The starting design is a helical minibinder of 91 residues, modelled against a bacterial toxin of the BrnT family.

Target sequence: MEFTWTNSKRRSNRAKHGLDFADAEQVFAGPTLTREDARVDYDEQRFNTTGLLGVQVVVITHTESEDCIHVISMRKAEPHEIEGFFSYL

Starting binder sequence: MEMYLNIFGRLLEGFVPGDPETKKSIVRPISLLIKRIARVAVGKDVEVDEEELGRFMDRVAREVRENAGEDQRAMHRKFFEELLEEFVYSQ

Folding the sequences together gives this model.
Amino acid sequence: MEFTWTNSKRRSNRAKHGLDFADAEQVFAGPTLTREDARVDYDEQRFNTTGLLGVQVVVITHTESEDCIHVISMRKAEPHEIEGFFSYL
Amino acid sequence: MEMYLNIFGRLLEGFVPGDPETKKSIVRPISLLIKRIARVAVGKDVEVDEEELGRFMDRVAREVRENAGEDQRAMHRKFFEELLEEFVYSQ
């Protein structure tokens, strides 16, 4: 599984959320819950994956191809997302 | 069950005894984990007193940190089993 991102998105995400896309691989290596983001165009299928980076619950927005996960954003989970994650593992 | 043990171990290692910040951020996730385990393993809905859980976490996190040279996985498993006994199987 390969992980990709644009450098501009990586920089803006770090500035905005304090999280680095390079850590996404660690999140996907552990327990996760993935949900399709229904707000996205039919030409770009996006997913929201909730998982753990250390003890922090995070949400990663990404697209997928056969062997690649393209990371779009990475942020801290909101309280209701934390609750959902631990309730449905 | 190993997945839940792994998550507990990670949260336990991140729990700083006596720190209100980690208590706020970690006790609720462990409470939710206990409820999930009760449903999956026993088919029950259990109640979790988060103050009691916080005291439990303070105690076991201190012990883990005082024994940093010991087998951490074994300690996580021991305390995970204590957690289940106290909060899941006792009901």

The binder sits on the target with its first two helices. From helix 1, Met3, Ile7 and Leu11 cover a nonpolar patch formed by target Pro31, Leu52, Val55 and Leu89, while binder Tyr4 and Arg10 hydrogen-bond to the target's backbone. From helix 2, Pro29 and Leu32 lean on target Phe86, Arg28 forms a salt bridge with target Glu83, and Arg36 reaches the end of the target chain at Tyr88 and Leu89.

Nothing here is measured in a lab: the structures and the effects of the edits are all computed predictions. Each variant is made from the best design so far, called the working design, and compared with it.

## Variant 1: Pro29Asn

Pro29Asn, in binder helix 2, is predicted to stabilize the complex greatly. Both side chains rest against target Phe86, so that contact does not explain the gain. Proline lacks the backbone NH needed for a helical hydrogen bond, and replacing it may let the helix settle better against the target. Asn29 is carried forward.

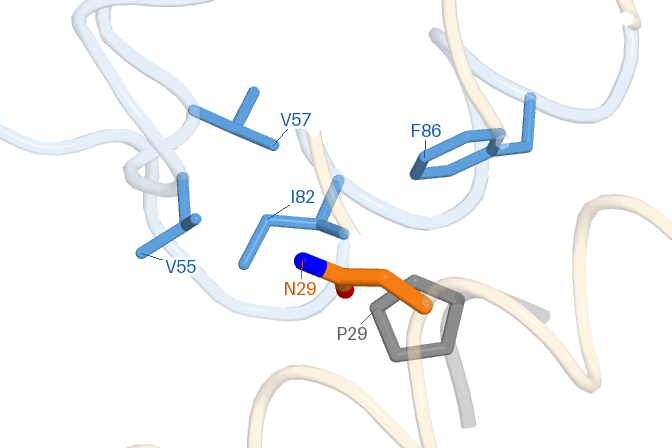
Pro29Asn, with the old side chain in gray, the new one in orange, and target Val55, Val57, Ile82 and Phe86 in blue. Each close-up shows one of several predicted models, with close polar atoms joined by dashes; the text follows the consensus of the predictions, so the two can differ.

## Variant 2: Arg10Met and Leu33Ala

With Arg10Met in helix 1 and Leu33Ala in helix 2, the binder is predicted to bind much more weakly. In the working design, Arg10 hydrogen-bonds to the backbone of target Leu52, and Leu33 lies against target Phe86. The variant cannot be placed reliably on the target. Losing either the donor or the nonpolar bulk could be responsible, and neither edit is kept.

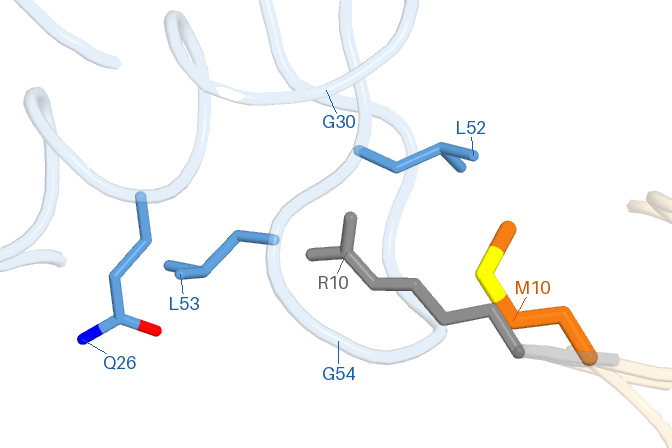
Arg10Met beside target Leu52, Leu53 and Gly54.

## Variant 3: Arg36Lys

For Arg36Lys, in helix 2, the predicted effect is positive. Lysine keeps the arginine's hydrogen bonds to the backbone of target Ser87 and Leu89, while its packing shifts from Phe86 and Ser87 to Ser87 and Leu89. The gain comes even though binder Ile7 loses contact with target Leu89. A compact ammonium group may fit among these backbone oxygens better than a broad guanidinium. Lys36 joins the working design.

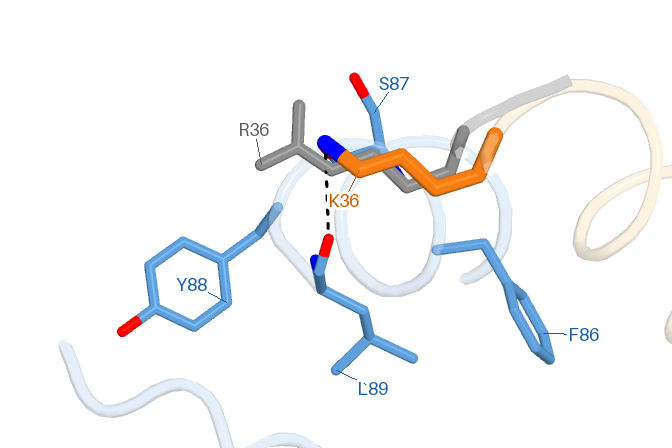
Arg36Lys with target Phe86, Ser87, Tyr88 and Leu89.

## Variant 4: Ala41Val

Ala41Val, farther along helix 2, leaves predicted binding essentially unchanged. Neither alanine nor valine makes a lasting contact with the target, so the extra nonpolar surface presumably has nothing to act on. The working design keeps Ala41.

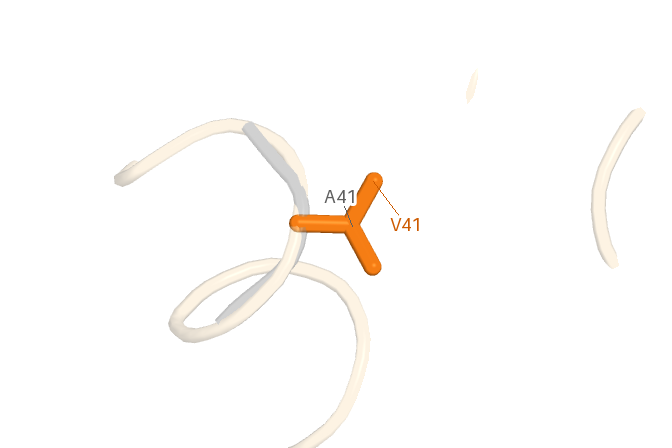
Ala41Val, with no target residue near enough to draw.

## Variant 5: Lys36Ile

Lys36Ile is predicted to destabilize the complex severely. No dependable binding arrangement emerges, so there are no new contacts to inspect. Isoleucine is shorter than lysine, branched and nonpolar, and its side chain cannot hydrogen-bond to the backbone of target Ser87 and Leu89, which is a likely reason for the loss. Lys36 stays.

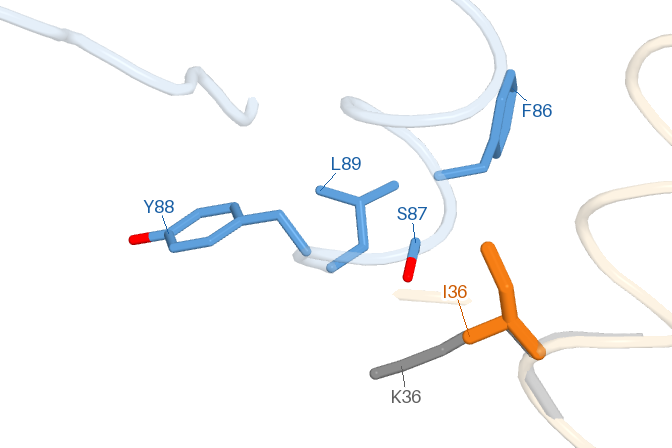
Lys36Ile laid onto the earlier design's pose, near target Phe86, Ser87, Tyr88 and Leu89.

## Variant 6: Arg28Tyr

The predicted effect of Arg28Tyr, in helix 2, is neutral. Although Arg28 forms a salt bridge in the starting design, it has no consistent partner in the working design. Tyrosine lies against target Ile82 and hydrogen-bonds to Glu83, yet these added contacts bring no clear benefit. The working design is unchanged.

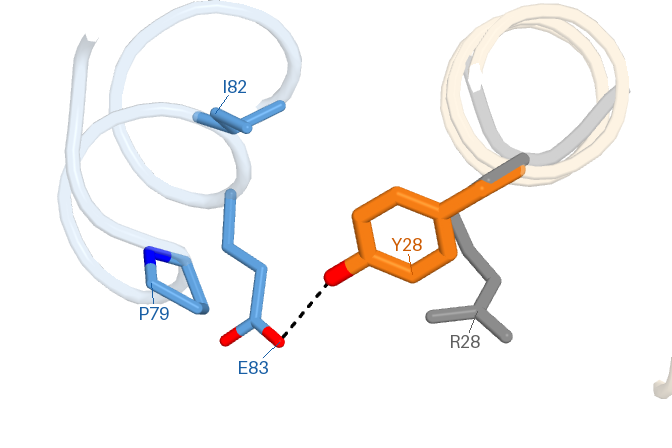
Arg28Tyr next to target Pro79, Ile82 and Glu83.

## Variant 7: Arg10Gln and Arg28Tyr

A binder carrying both Arg10Gln and Arg28Tyr is predicted to bind more tightly. Where Arg10 hydrogen-bonds to the backbone of target Leu52 and Gly54, glutamine bonds only to Gly54 and also nestles against it. Binder Tyr28 again hydrogen-bonds to target Glu83.

Since Arg28Tyr alone is neutral, the gain points to Gln10 or to the combination. Glycine leaves the backbone accessible, and a shorter, uncharged amide may fit that spot more neatly than arginine. Both edits are carried forward.

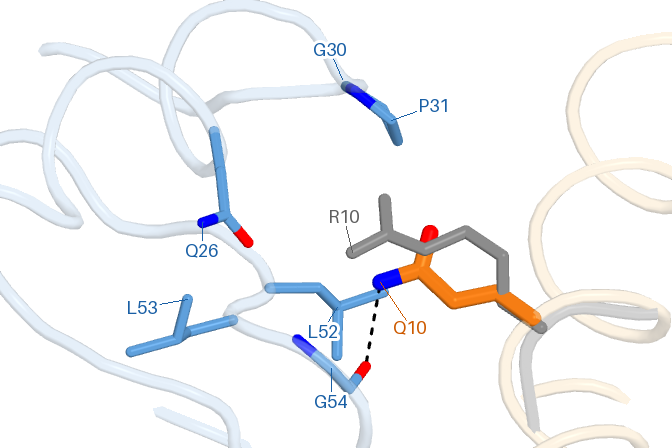
Arg10Gln near target Pro31, Leu52, Leu53 and Gly54.

## Variant 8: Met3Phe and Leu11Ser

Met3Phe and Leu11Ser, both in helix 1, have a strongly negative predicted effect. Met3 normally touches target Pro31 and Leu89, and binder Leu11 covers target Val55, but with these edits the binder's placement becomes uncertain. A rigid ring may not fit where flexible methionine does, or the small, polar serine may leave Val55 uncovered. The two cannot be separated here, and both edits are dropped.

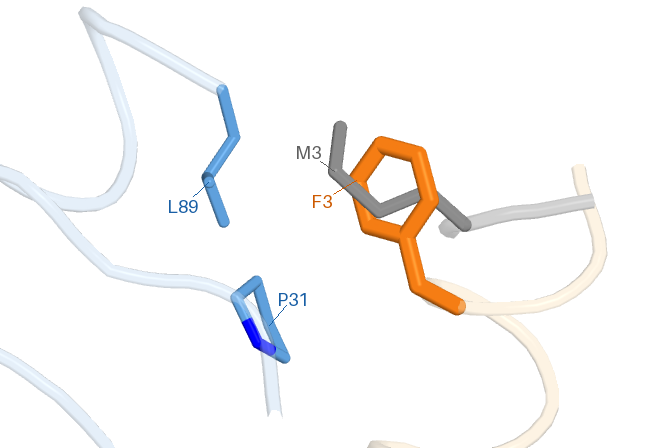
Met3Phe with target Pro31 and Leu89.

## Variant 9: Lys35Glu and Met75Leu

Pairing Lys35Glu in helix 2 with Met75Leu in helix 4 makes no appreciable difference to the predicted stability of the complex. Neither position engages the target consistently, before or after. That probably explains why even a charge reversal right beside binder Lys36 is tolerated. Neither edit is adopted.

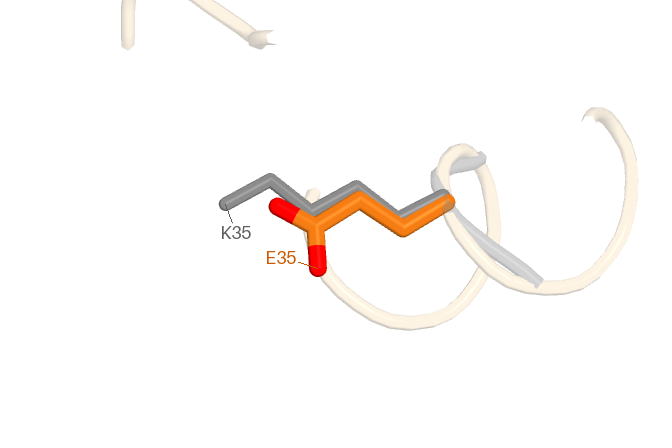
Lys35Glu, with no target residue within drawing range.

## Variant 10: Ile26Phe

After Ile26Phe, in helix 2, the design is predicted to bind far more weakly. Phenylalanine touches target Val55 as isoleucine does, but the surrounding contacts rearrange. Binder Gln10 loses both its hydrogen bond and its packing with target Gly54, and binder Met3 leaves target Pro31.

New contacts, from binder Ile7, Gln10 and Thr22 to target Leu89, Leu52 and Val55 respectively, do not compensate. The larger ring seems to push helix 1 out of its preferred seat. Ile26 is retained.

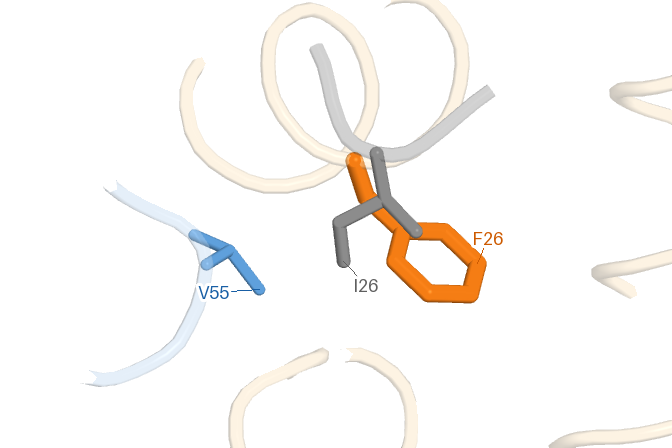
Ile26Phe beside target Val55.

## Variant 11: Ser25Asp and Ala41Val

Together, Ser25Asp and Ala41Val are predicted neither to stabilize nor to destabilize the complex. Both lie in helix 2, and neither the old nor the new residues hold a contact with the target. This agrees with the result for Ala41Val alone and suggests that position 25 tolerates a negative charge. The working design stays as it is.

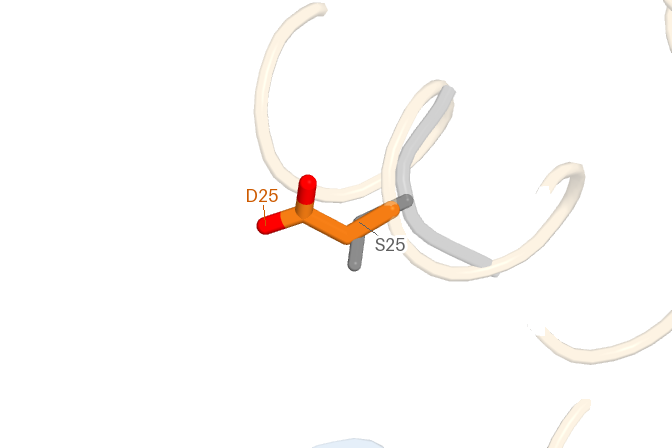
Ser25Asp, with no target residue close enough to appear.

## Variant 12: Leu11Lys

For Leu11Lys, the predicted effect is large and negative. The leucine sits against target Val55, whereas the lysine variant finds no convincing position on the target. Putting a charge against a nonpolar side chain probably costs hydration with little in return. This single edit shows that position 11 is sensitive in its own right, though it does not clear Met3Phe in the earlier pair. Leu11 is kept.

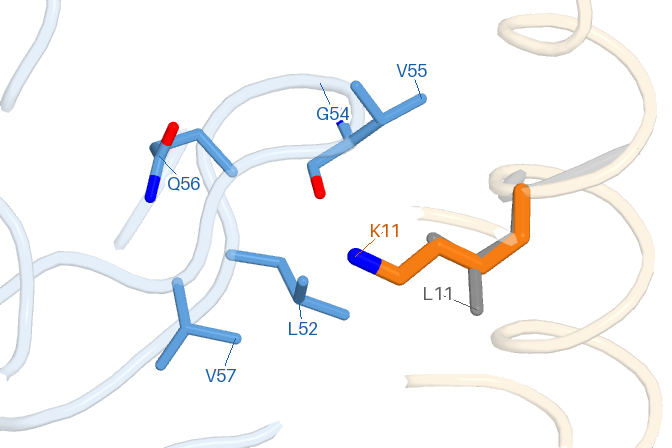
Leu11Lys laid onto the earlier design's pose, with target Leu52, Gly54, Val55, Gln56 and Val57.

## Variant 13: Lys36Ala

Lys36Ala is predicted to destabilize the complex. Alanine only grazes target Phe86 and gives up the lysine's hydrogen bonds and packing with Ser87 and Leu89. Binder Ile7 regains contact with target Leu89, but that is not enough. The penalty is smaller than for isoleucine, which suggests that losing the polar contacts is one cost and fitting in a branched nonpolar group is another. The working design retains Lys36.

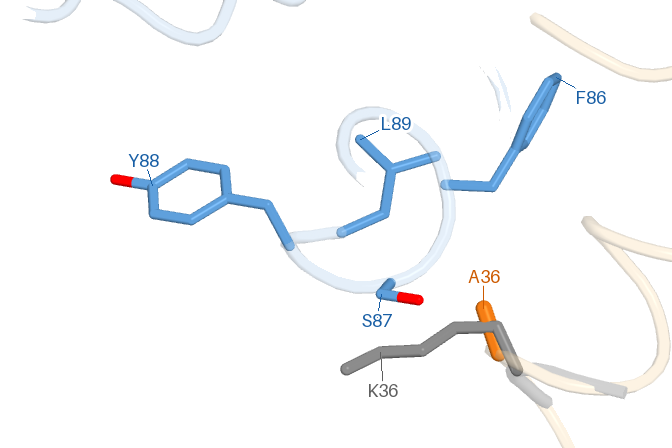
Lys36Ala alongside target Phe86, Ser87, Tyr88 and Leu89.

## Variant 14: Tyr28Arg

Tyr28Arg restores the starting residue and leaves predicted binding about level. The tyrosine's hydrogen bond to target Glu83 becomes a salt bridge, and the two appear interchangeable. Because this variant still carries binder Gln10, it also indicates that Arg10Gln supplies the gain in variant 7. Tyr28 remains in the working design.

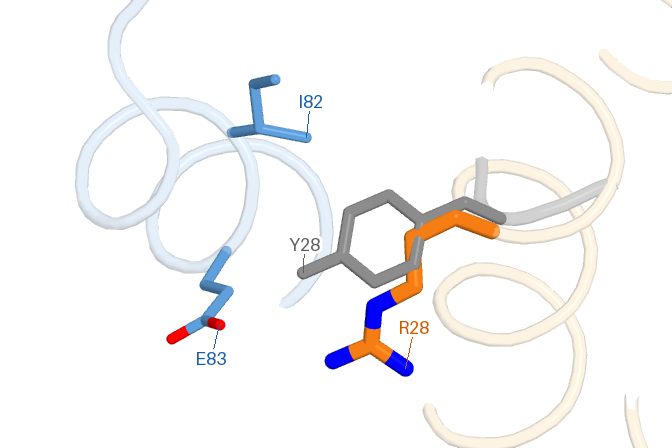
Tyr28Arg with target Ile82 and Glu83.

## Variant 15: Leu32Tyr and Lys36Leu

Combining Leu32Tyr and Lys36Leu in helix 2 is predicted to destabilize the complex greatly. Tyr32 meets the same target residues as the leucine it replaces: Ile82, Glu83 and Phe86. Binder Leu36 touches target Phe86 and Leu89 but makes neither backbone hydrogen bond, and binder Tyr28 trades its bond to target Glu83 for packing against Ile82.

The loss fits the other nonpolar replacements of Lys36, although the bulkier Tyr32 may contribute too. Neither edit is carried forward.

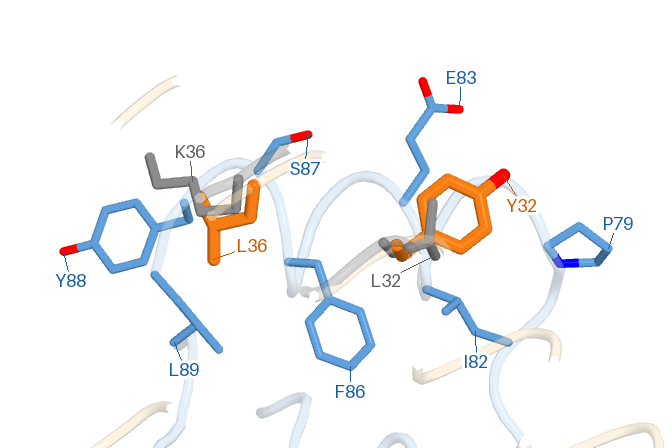
Leu32Tyr and Lys36Leu near target Ile82, Glu83, Phe86, Ser87 and Leu89.

## Variant 16: Tyr4Gly

With Tyr4Gly, in helix 1, the binder is predicted to bind much more weakly. Tyrosine both lies against target Leu89 and hydrogen-bonds to its backbone, while glycine holds no contact. Binder Ile7 again picks up Leu89 without making good the loss. The missing side chain is the likely cause, and glycine's flexibility may also loosen the helix. Tyr4 stays.

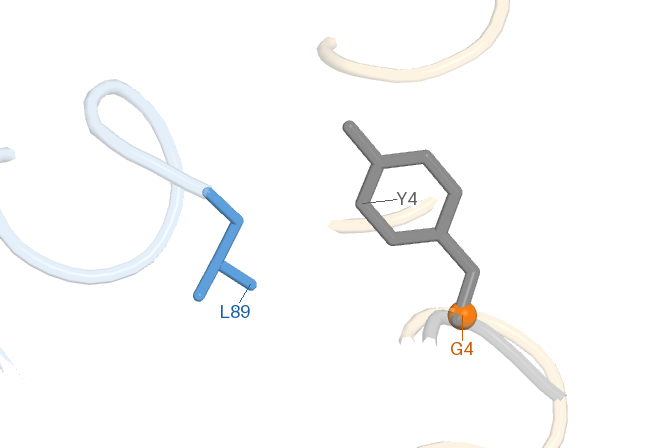
Tyr4Gly next to target Leu89.

## Variant 17: Tyr28Trp and Leu32Tyr

The predicted effect of Tyr28Trp with Leu32Tyr is negative. Tryptophan rests on target Ile82 and lacks the hydrogen bond to Glu83, while binder Tyr32 keeps the contacts with target Ile82, Glu83 and Phe86. Two large rings one helical turn apart may crowd this surface, but neither edit is tested alone. Both are set aside.

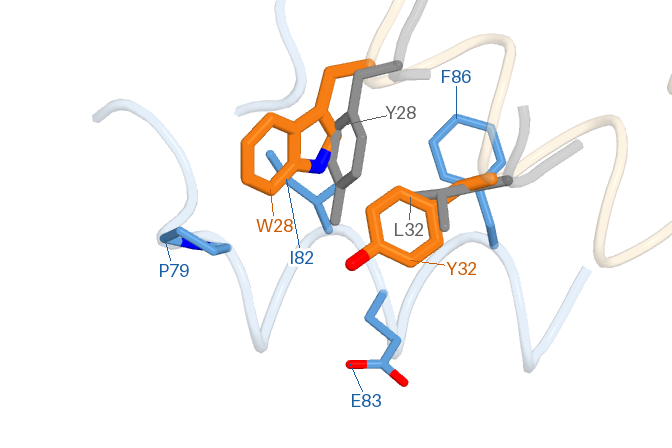
Tyr28Trp and Leu32Tyr with target Pro79, Ile82, Glu83 and Phe86.

## The resulting design

The best design overall is variant 7, which carries Arg10Gln, Arg28Tyr, Pro29Asn and Arg36Lys.

Final binder sequence: MEMYLNIFGQLLEGFVPGDPETKKSIVYNISLLIKKIARVAVGKDVEVDEEELGRFMDRVAREVRENAGEDQRAMHRKFFEELLEEFVYSQ

It is predicted to bind much more tightly than the starting design, and its interface is modelled with confidence. In this complex, binder Asn29 hydrogen-bonds to the backbone of target Val55 as well as touching Phe86, which offers another possible reason for the large effect of Pro29Asn.

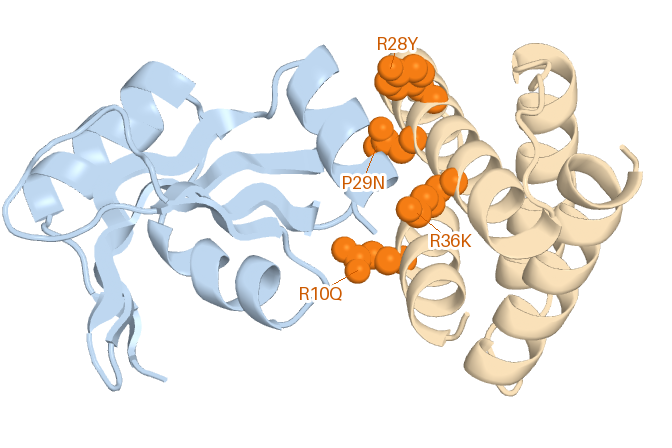
The whole final complex, with the target in pale blue, the binder in pale orange and the side chains that differ from the start as orange spheres.

## What this target wants

The predictions favor a binder that hydrogen-bonds to the target's exposed backbone in two places. At the target's Gly54 and Val55 loop, they favor amide side chains, Gln10 and Asn29, over arginine and proline. At the end of the target chain, they favor binder Tyr4 reaching Leu89 and a long, flexible donor at position 36 reaching Ser87 and Leu89, with lysine ahead of arginine.

Around these bonds, the predictions favor medium-sized nonpolar side chains. Binder Leu11 and Ile26 cover target Val55, binder Leu32 and Leu33 meet target Phe86, and binder Met3 and Ile7 lie on target Pro31. The evidence is most direct for positions 11 and 26, since 3, 32 and 33 change only in paired edits and 7 is never edited. Position 28 can meet target Glu83 with either tyrosine or arginine, and the edits tried at 25, 35, 41 and 75 make little difference.

On these predictions, the things to avoid in the binder are proline at 29, a nonpolar residue at 36, glycine at 4, a charged residue such as lysine at 11, and aromatic bulk at 26 and possibly at 32.